User: What is the target, and where does the nanobody sit on it?
Target: MPSKMALVDYKRCHPEKCNSGVCAAALACSHKLLKQEAPYEIPMTDPFLCQGCGDCVRACPLKAIKIVKM
Starting nanobody: QVQLQESGGGLVQAGGSLRLSCAASGRTDSIDYMGWFRQAPGKEREFVAAIDLLYGLTKYVDSVKGRFTISRDNSKNTVYLEMNSLKPEDTAVYYCGAWVLEDDDDDPDYFPIYWGQGTQVTVSS

Predicted complex (target, then binder):
């Protein structure tokens, strides 16, 4: 079981406020674990393969990505 | 601040079904995610399923996909794990977990999980 993973705080995530509706956090995830199906859609994680690198946290202008510990 | 109580565990024959419940109390309006984990004797606790409480998006570990379903009832602050086609390998203590993704000035490096006390599921052959 991973000790850490990234989750989207959906109370902060507002794709309509992102540049062209594109999720910068999803683009920053080198392991492709945070994904956006189309512009202006909410992004989704695969929380159980995440290594907790934090690139997505730093990339999100709305600070909607949080690292959790298990 | 958040308390979790599991119920619905028991003894069941292989191929049978059980439905687990996890009732949350305390600061339930601050919970962002709930999920289920399990721990068999001598093994590490492993993730089983999770659901977000805003949109209801679900995730499952591969070994339970198609057999287990997580669902929620926000009006009762409760999540459920419907377990079908149970196998002896599913025998474990099942724990409910909850995450609170608080927005405060001193966000921790990592947000902790709140745990329930667990409910035993035993699947006999």
């Amino acid at each position: 079981m991973p000790s850490k993973m990234a989750l989207v705080d959906y109370k902060r995530c507002h794709p309509e406020k992102c540049n062209s509706g594109v999720c910068a956090a999803a683009l920053a995830c080198s392991h492709k674990l945070l994904k956006q199906e189309a512009p202006y859609e909410i992004p989704m994680t695969d929380p159980f393969l995440c290594q907790g690198c934090g690139d997505c946290v730093r990339a999100c202008p709305l600070k909607a990505i949080k690292i959790v510990k298990m | 601040q958040v308390q979790l109580q599991e119920s619905g565990g028991g003894l069941v024959q292989a191929g049978g079904s059980l439905r687990l419940s996890c009732a949350a109390s305390g600061r339930t309006d601050s919970i962002d995610y709930m999920g289920w984990f399990r721990q068999a004797p001598g093994k590490e606790r492993e993730f089983v399923a999770a659901i977000d409480l805003l949109y209801g998006l679900t995730k499952y570990v591969d070994s339970v996909k198609g057999r287990f379903t997580i669902s929620r009832d926000n009006s009762k602050n409760t999540v459920y794990l419907e377990m079908n086609s149970l196998k002896p390998e599913d025998t474990a203590v099942y724990y409910c977990g909850a995450w609170v993704l608080e927005d405060d000035d001193d966000d921790p490096d990592y947000f902790p999980i709140y745990w329930g006390q667990g409910t035993q599921v035993t699947v006999s052959s």

Reply: It is a bacterial protein with a 4Fe-4S ferredoxin-type domain. The site combines two strands, carrying Leu7 and Lys66 to Lys69, with loop residues including Tyr10, Lys11, Ile42 and Pro47. Numbering is sequential along each chain, not by an antibody scheme. All structures here are computer models, and the effects on binding are predicted from them rather than measured.

User: How does the first trial, A50I with I113E, fare?

Reply: It ranks about the same, so the starting nanobody remains the working design. Binder Ile50 gains contact with target Leu7, while Glu113 loses isoleucine's packing on target Met70 and backbone hydrogen bond to Lys69. Gain and loss may cancel.

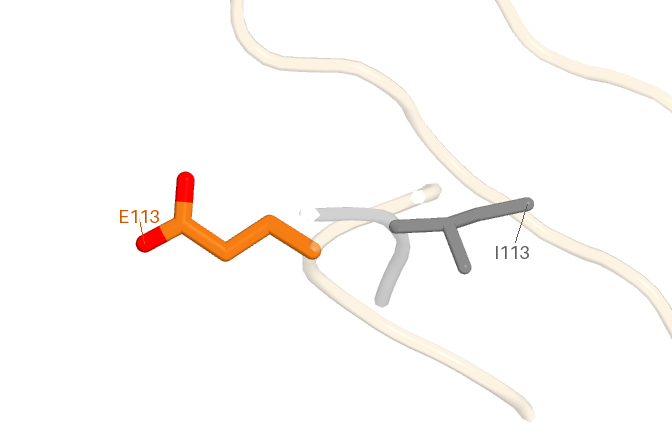
I113E, with the old side chain gray and the new one orange; target residues, blue in these close-ups, are too distant to appear. Dashes in these pictures mark polar contacts in a single prediction; a bond that most other predictions lack is treated as absent in the text.

User: What about D52W with D109S?

Reply: The predicted effect is negative. Binder Asp52 rests against target Tyr10, and Asp109 grazes target Ile67. Tryptophan may be too bulky, but the variant cannot be placed reliably, leaving the cause uncertain.

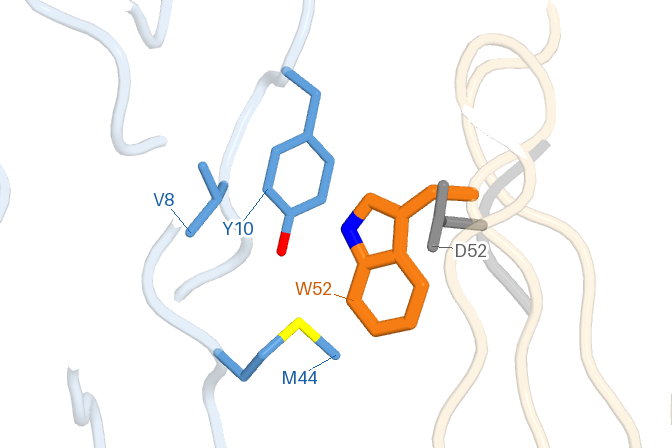
D52W beside target Val8, Tyr10 and Met44.

User: And Y55D with L101Y?

Reply: That ranks far worse, with no dependable binding geometry. Binder Tyr55 normally covers target Tyr10 and Ile42, and Leu101 lies against target Asp9 and Lys66. Replacing a ring with a charge, or adding a hydroxyl at 101, could disturb that packing.

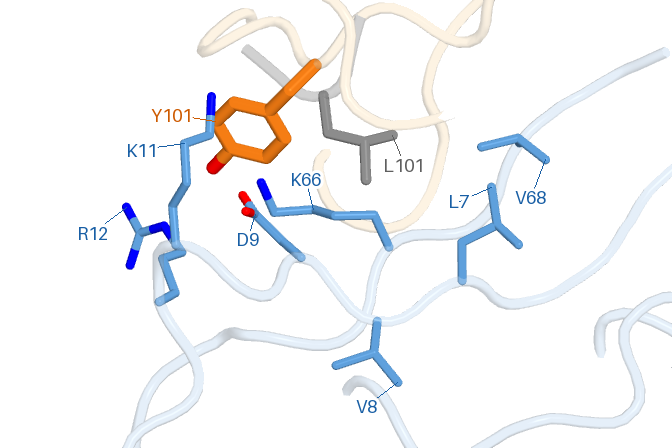
L101Y overlaid near target Leu7, Asp9 and Lys66.

User: What do D52N and L101D do?

Reply: They are expected to reduce affinity sharply. The model settles on no clear arrangement, though binder Asp101 would plausibly be repelled by target Asp9. The milder swap beside target Tyr10 cannot be judged separately.

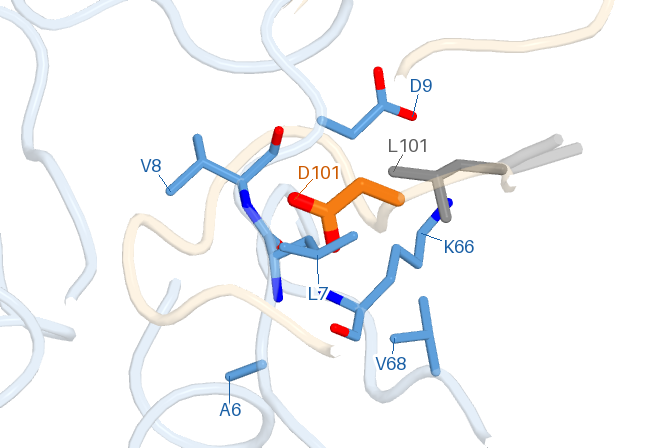
L101D overlaid near target Leu7, Asp9 and Lys66.

User: How about D32E with I113L?

Reply: The predicted effect is strongly negative. Binder Asp32 forms a salt bridge with target Lys11 close to the like-charged Asp9, and Ile113 touches target Met70. Both swaps are conservative, and without a trustworthy model the drop is unexplained.

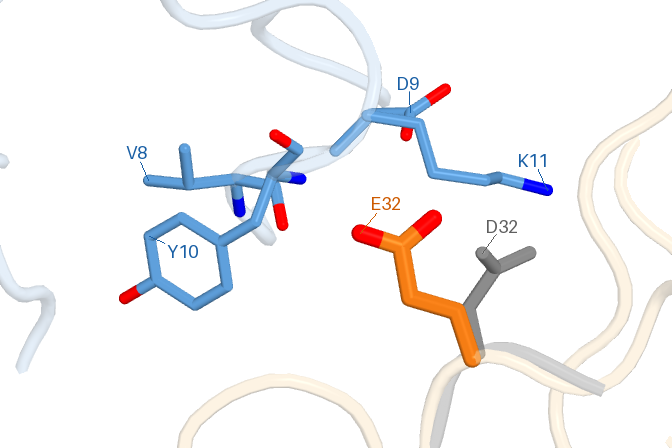
D32E overlaid near target Asp9, Tyr10 and Lys11.

User: What happens with L54Y and K59M?

Reply: They are expected to enhance affinity, and both enter the working design. Binder Tyr54 spans target Tyr10 and Lys11, where leucine reaches only Tyr10. Met59 gives up lysine's hydrogen bond to the target Thr45 backbone and lies against Thr45 and Pro47. Either the broader ring or the uncharged chain could be helping.

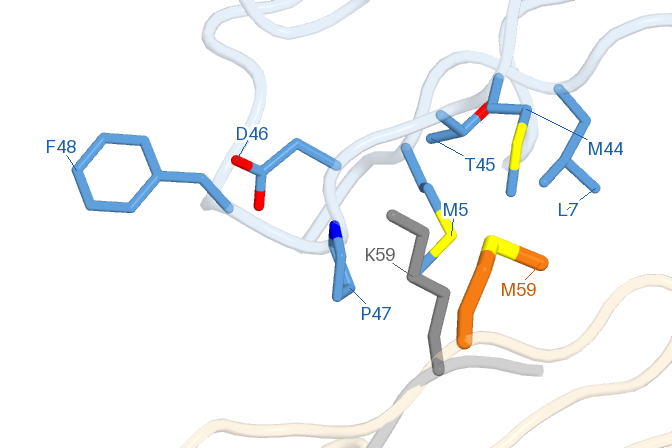
K59M among target Leu7, Thr45 and Pro47.

User: And W99V with D109Y?

Reply: This ranks better, and both swaps are carried forward. Binder Val99 keeps tryptophan's contacts with target Leu7 and Val68, suggesting the large ring is dispensable. Tyr109 trades a salt bridge with target Lys4 for packing on Val57 and Ile67, while binder Pro108 gains a backbone hydrogen bond to that Ile67. Neither swap can be credited alone.

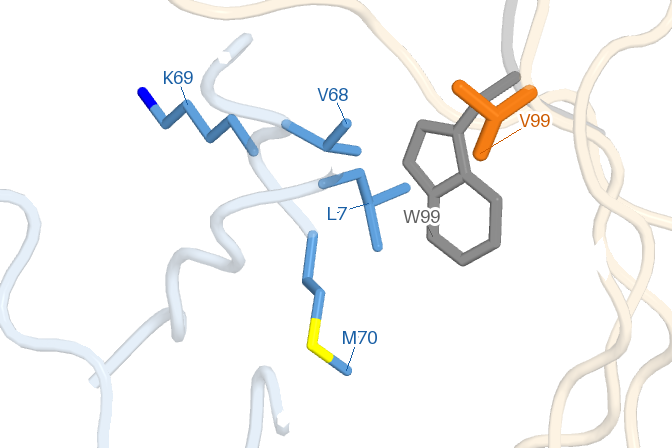
W99V beside target Leu7, Val68 and Met70.

User: What comes of Y55M with P108M?

Reply: The ranking is essentially unchanged, so neither is kept. Binder Met55 preserves the contacts with target Tyr10 and Ile42. Met108 only brushes target Cys53, losing proline's contacts with Val57, Lys66 and Ile67. New contacts elsewhere, such as binder Asp107 against target Arg58, may compensate.

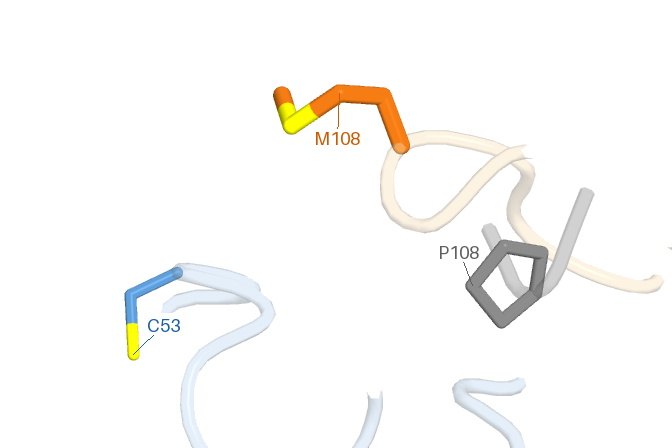
P108M beside target Cys53.

User: How do Y54N and D106N fare?

Reply: They are expected to reduce affinity. Binder Asn54 hardly reaches target Tyr10 and Lys11, and Asn106 loses aspartate's contact with target Lys63. The small amide probably covers too little of the surface under the tyrosine ring, though either swap may contribute.

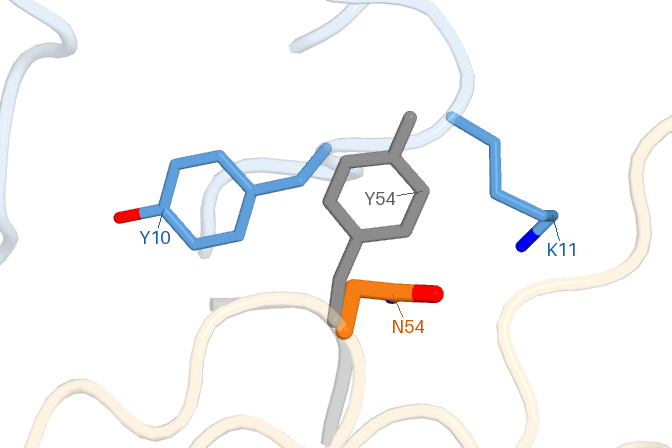
Y54N beside target Tyr10 and Lys11.

User: What about L101F with P108I?

Reply: The predicted effect is neutral, and the working design stands. Binder Phe101 adds target Leu7 to leucine's Asp9 and Lys66 contacts, but loses a backbone hydrogen bond to Lys11. Ile108 retains only a glancing touch on target Lys66, so a loss there could mask a gain at 101.

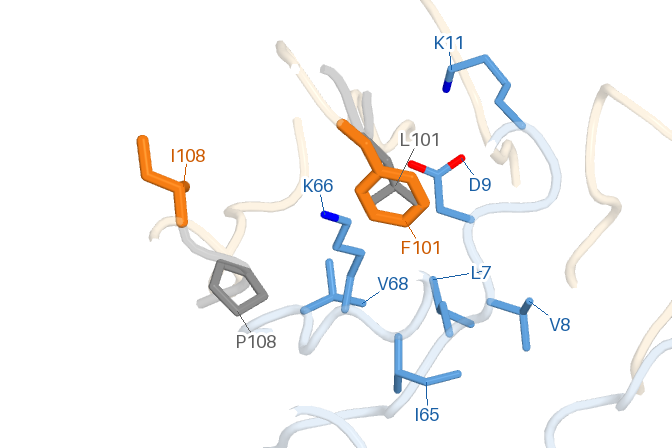
L101F and P108I near target Leu7, Asp9, Lys66 and Val68.

User: And L101Q with Y109F?

Reply: That ranks much worse. Binder Gln101 makes a hydrogen bond to target Lys66 but gives up leucine's packing. Phe109 stays on target Ile67 and shifts from Val57 to Gly54. The likelier culprit is the polar amide at 101, although the pairing leaves that unproven.

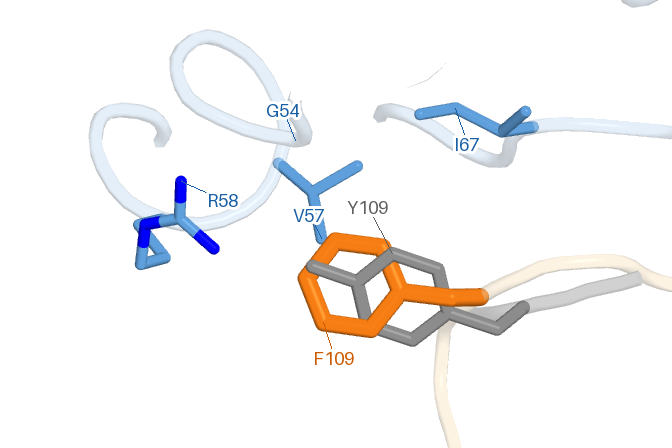
Y109F near target Gly54, Val57 and Ile67.

User: What do Y33E and L101V do?

Reply: The predicted effect is heavily negative, and no reliable complex emerges. Binder Tyr33 ordinarily lies on target Leu7 and Val8 and hydrogen bonds to the Val8 backbone. Glutamate would bring charge to that nonpolar patch, while valine at 101 may be too short to reach target Asp9 and Lys66.

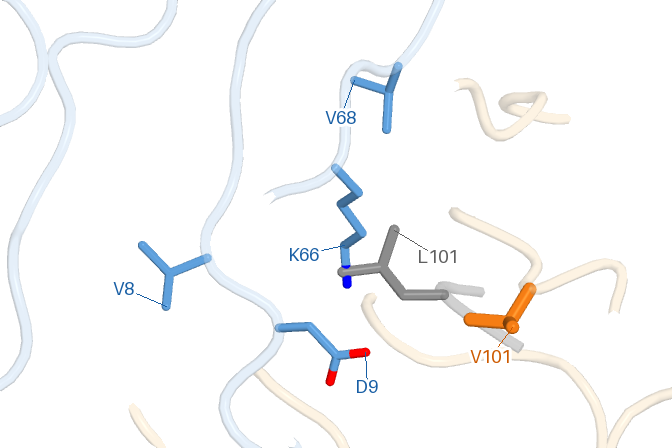
L101V overlaid near target Asp9, Lys66 and Val68.

User: How about Y54I with Y55V?

Reply: The pair ranks worse. Binder Ile54 still touches target Tyr10 and Lys11, but Val55 keeps only Tyr10 and loses Ile42. Smaller, branched side chains seem to cover this patch less fully than two rings.

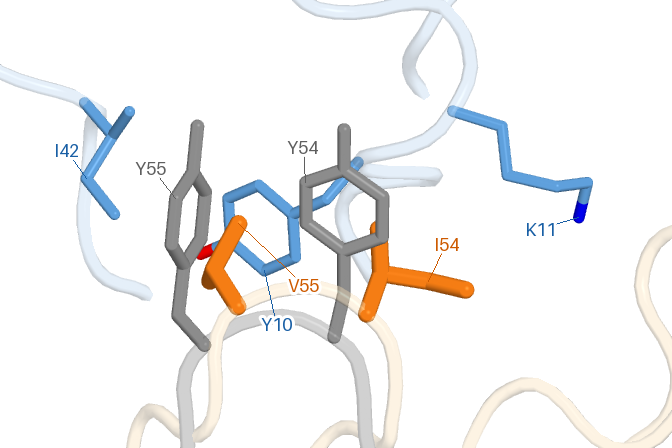
Y54I and Y55V beside target Tyr10, Lys11 and Ile42.

User: What happens with L101F and Y109D?

Reply: They are expected to enhance affinity, and both are adopted, restoring the original Asp109. Binder Phe101 extends leucine's packing to target Leu7 and Val68. Asp109 gives up tyrosine's Val57 contact and just skims Ile67 on the target, while binder Asp107 gains a salt bridge with target Lys66. Fuller nonpolar packing and a more acidic loop beside the target's lysines may both help.

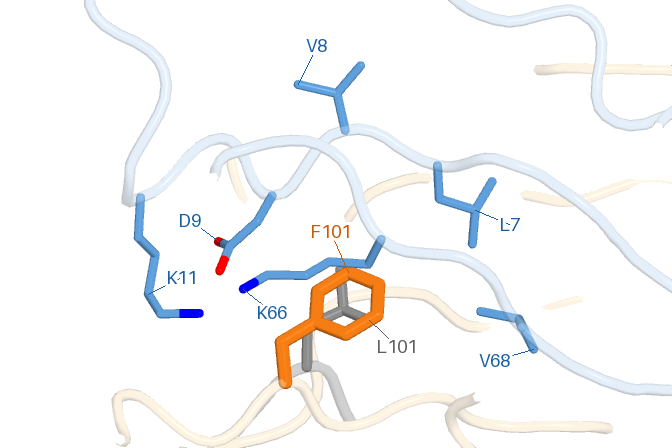
L101F among target Leu7, Asp9, Lys66 and Val68.

User: And F111D with I113K?

Reply: The predicted effect is negative. Binder Phe111 rests on target Lys66 and pairs its backbone with Ile67 and Lys69, whereas Asp111 scarcely meets Lys69. Lys113 loses isoleucine's hold on target Val68 and Met70. The charged replacements appear to loosen the loop from this strand.

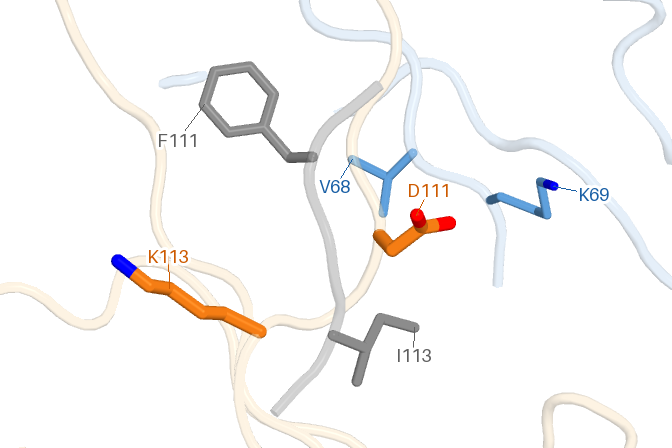
F111D and I113K near target Val68 and Lys69.

User: What comes of D105Y with D109Y?

Reply: They are expected to reduce affinity. Binder Tyr105 only grazes target Arg12 and Lys66, where aspartate has no lasting contact. Tyr109 gains packing on target Gly54, Val57 and Ile67, but binder Asp107 loses its bridge to Lys66. Removing two acids may cost attraction, though binder Asp103 gains a bridge to target Lys11, so the contacts do not settle it.

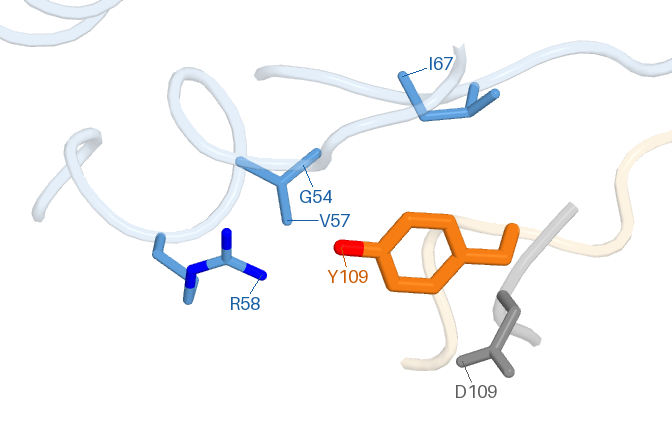
D109Y near target Gly54, Val57 and Ile67.

User: How do D107Y and F111D fare?

Reply: They rank worse. Binder Tyr107 loses aspartate's salt bridge and packing with target Lys66. Asp111 keeps the backbone bond to target Ile67, but loses the one to Lys69 and the ring's contact with Lys66. Leaving that lysine less covered may explain the decline.

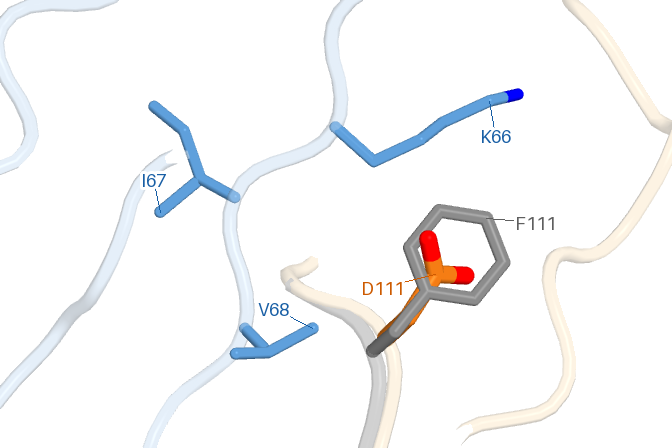
F111D beside target Lys66, Ile67 and Val68.

User: Which design is best overall?

Reply: The working design carrying L54Y, K59M, W99V and L101F ranks far better than the start, with moderate confidence in its predicted interface.
Final nanobody: QVQLQESGGGLVQAGGSLRLSCAASGRTDSIDYMGWFRQAPGKEREFVAAIDLYYGLTMYVDSVKGRFTISRDNSKNTVYLEMNSLKPEDTAVYYCGAVVFEDDDDDPDYFPIYWGQGTQVTVSS

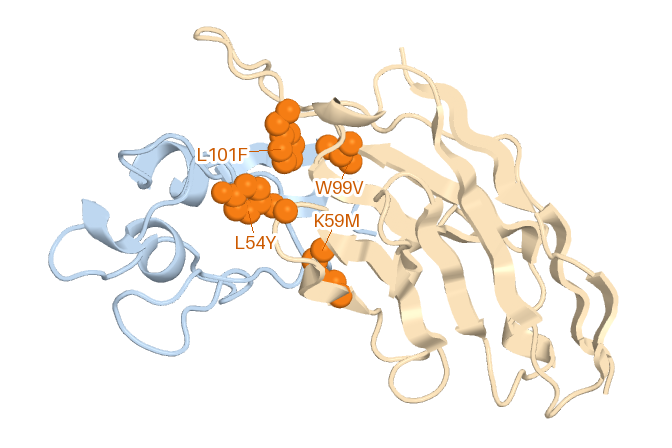
The final complex, target pale blue and binder pale orange, with side chains that differ from the start as orange spheres.

User: What does this target want from a binder?

Reply: The predictions favor nonpolar cover over the target's Leu7 and Val68, supplied by binder Tyr33, Met59, Val99 and Phe101. Around target Tyr10 they favor a ring at binder position 54 and a side chain at 55 long enough to reach Ile42, such as tyrosine or methionine. Binder Phe111 pairs with the target's Ile67 to Lys69 strand, and Ile113 covers Val68 and Met70. Binder Asp32, Asp103 and Asp107 meet target Lys11, Arg12 and Lys66, respectively.

The predictions argue against polar or shorter residues at binder position 101, acids at 33, 55 or 111, smaller side chains at 54 and 55, and stripping acids from CDR3. Every trial changes two positions, so these single-residue preferences remain inferences.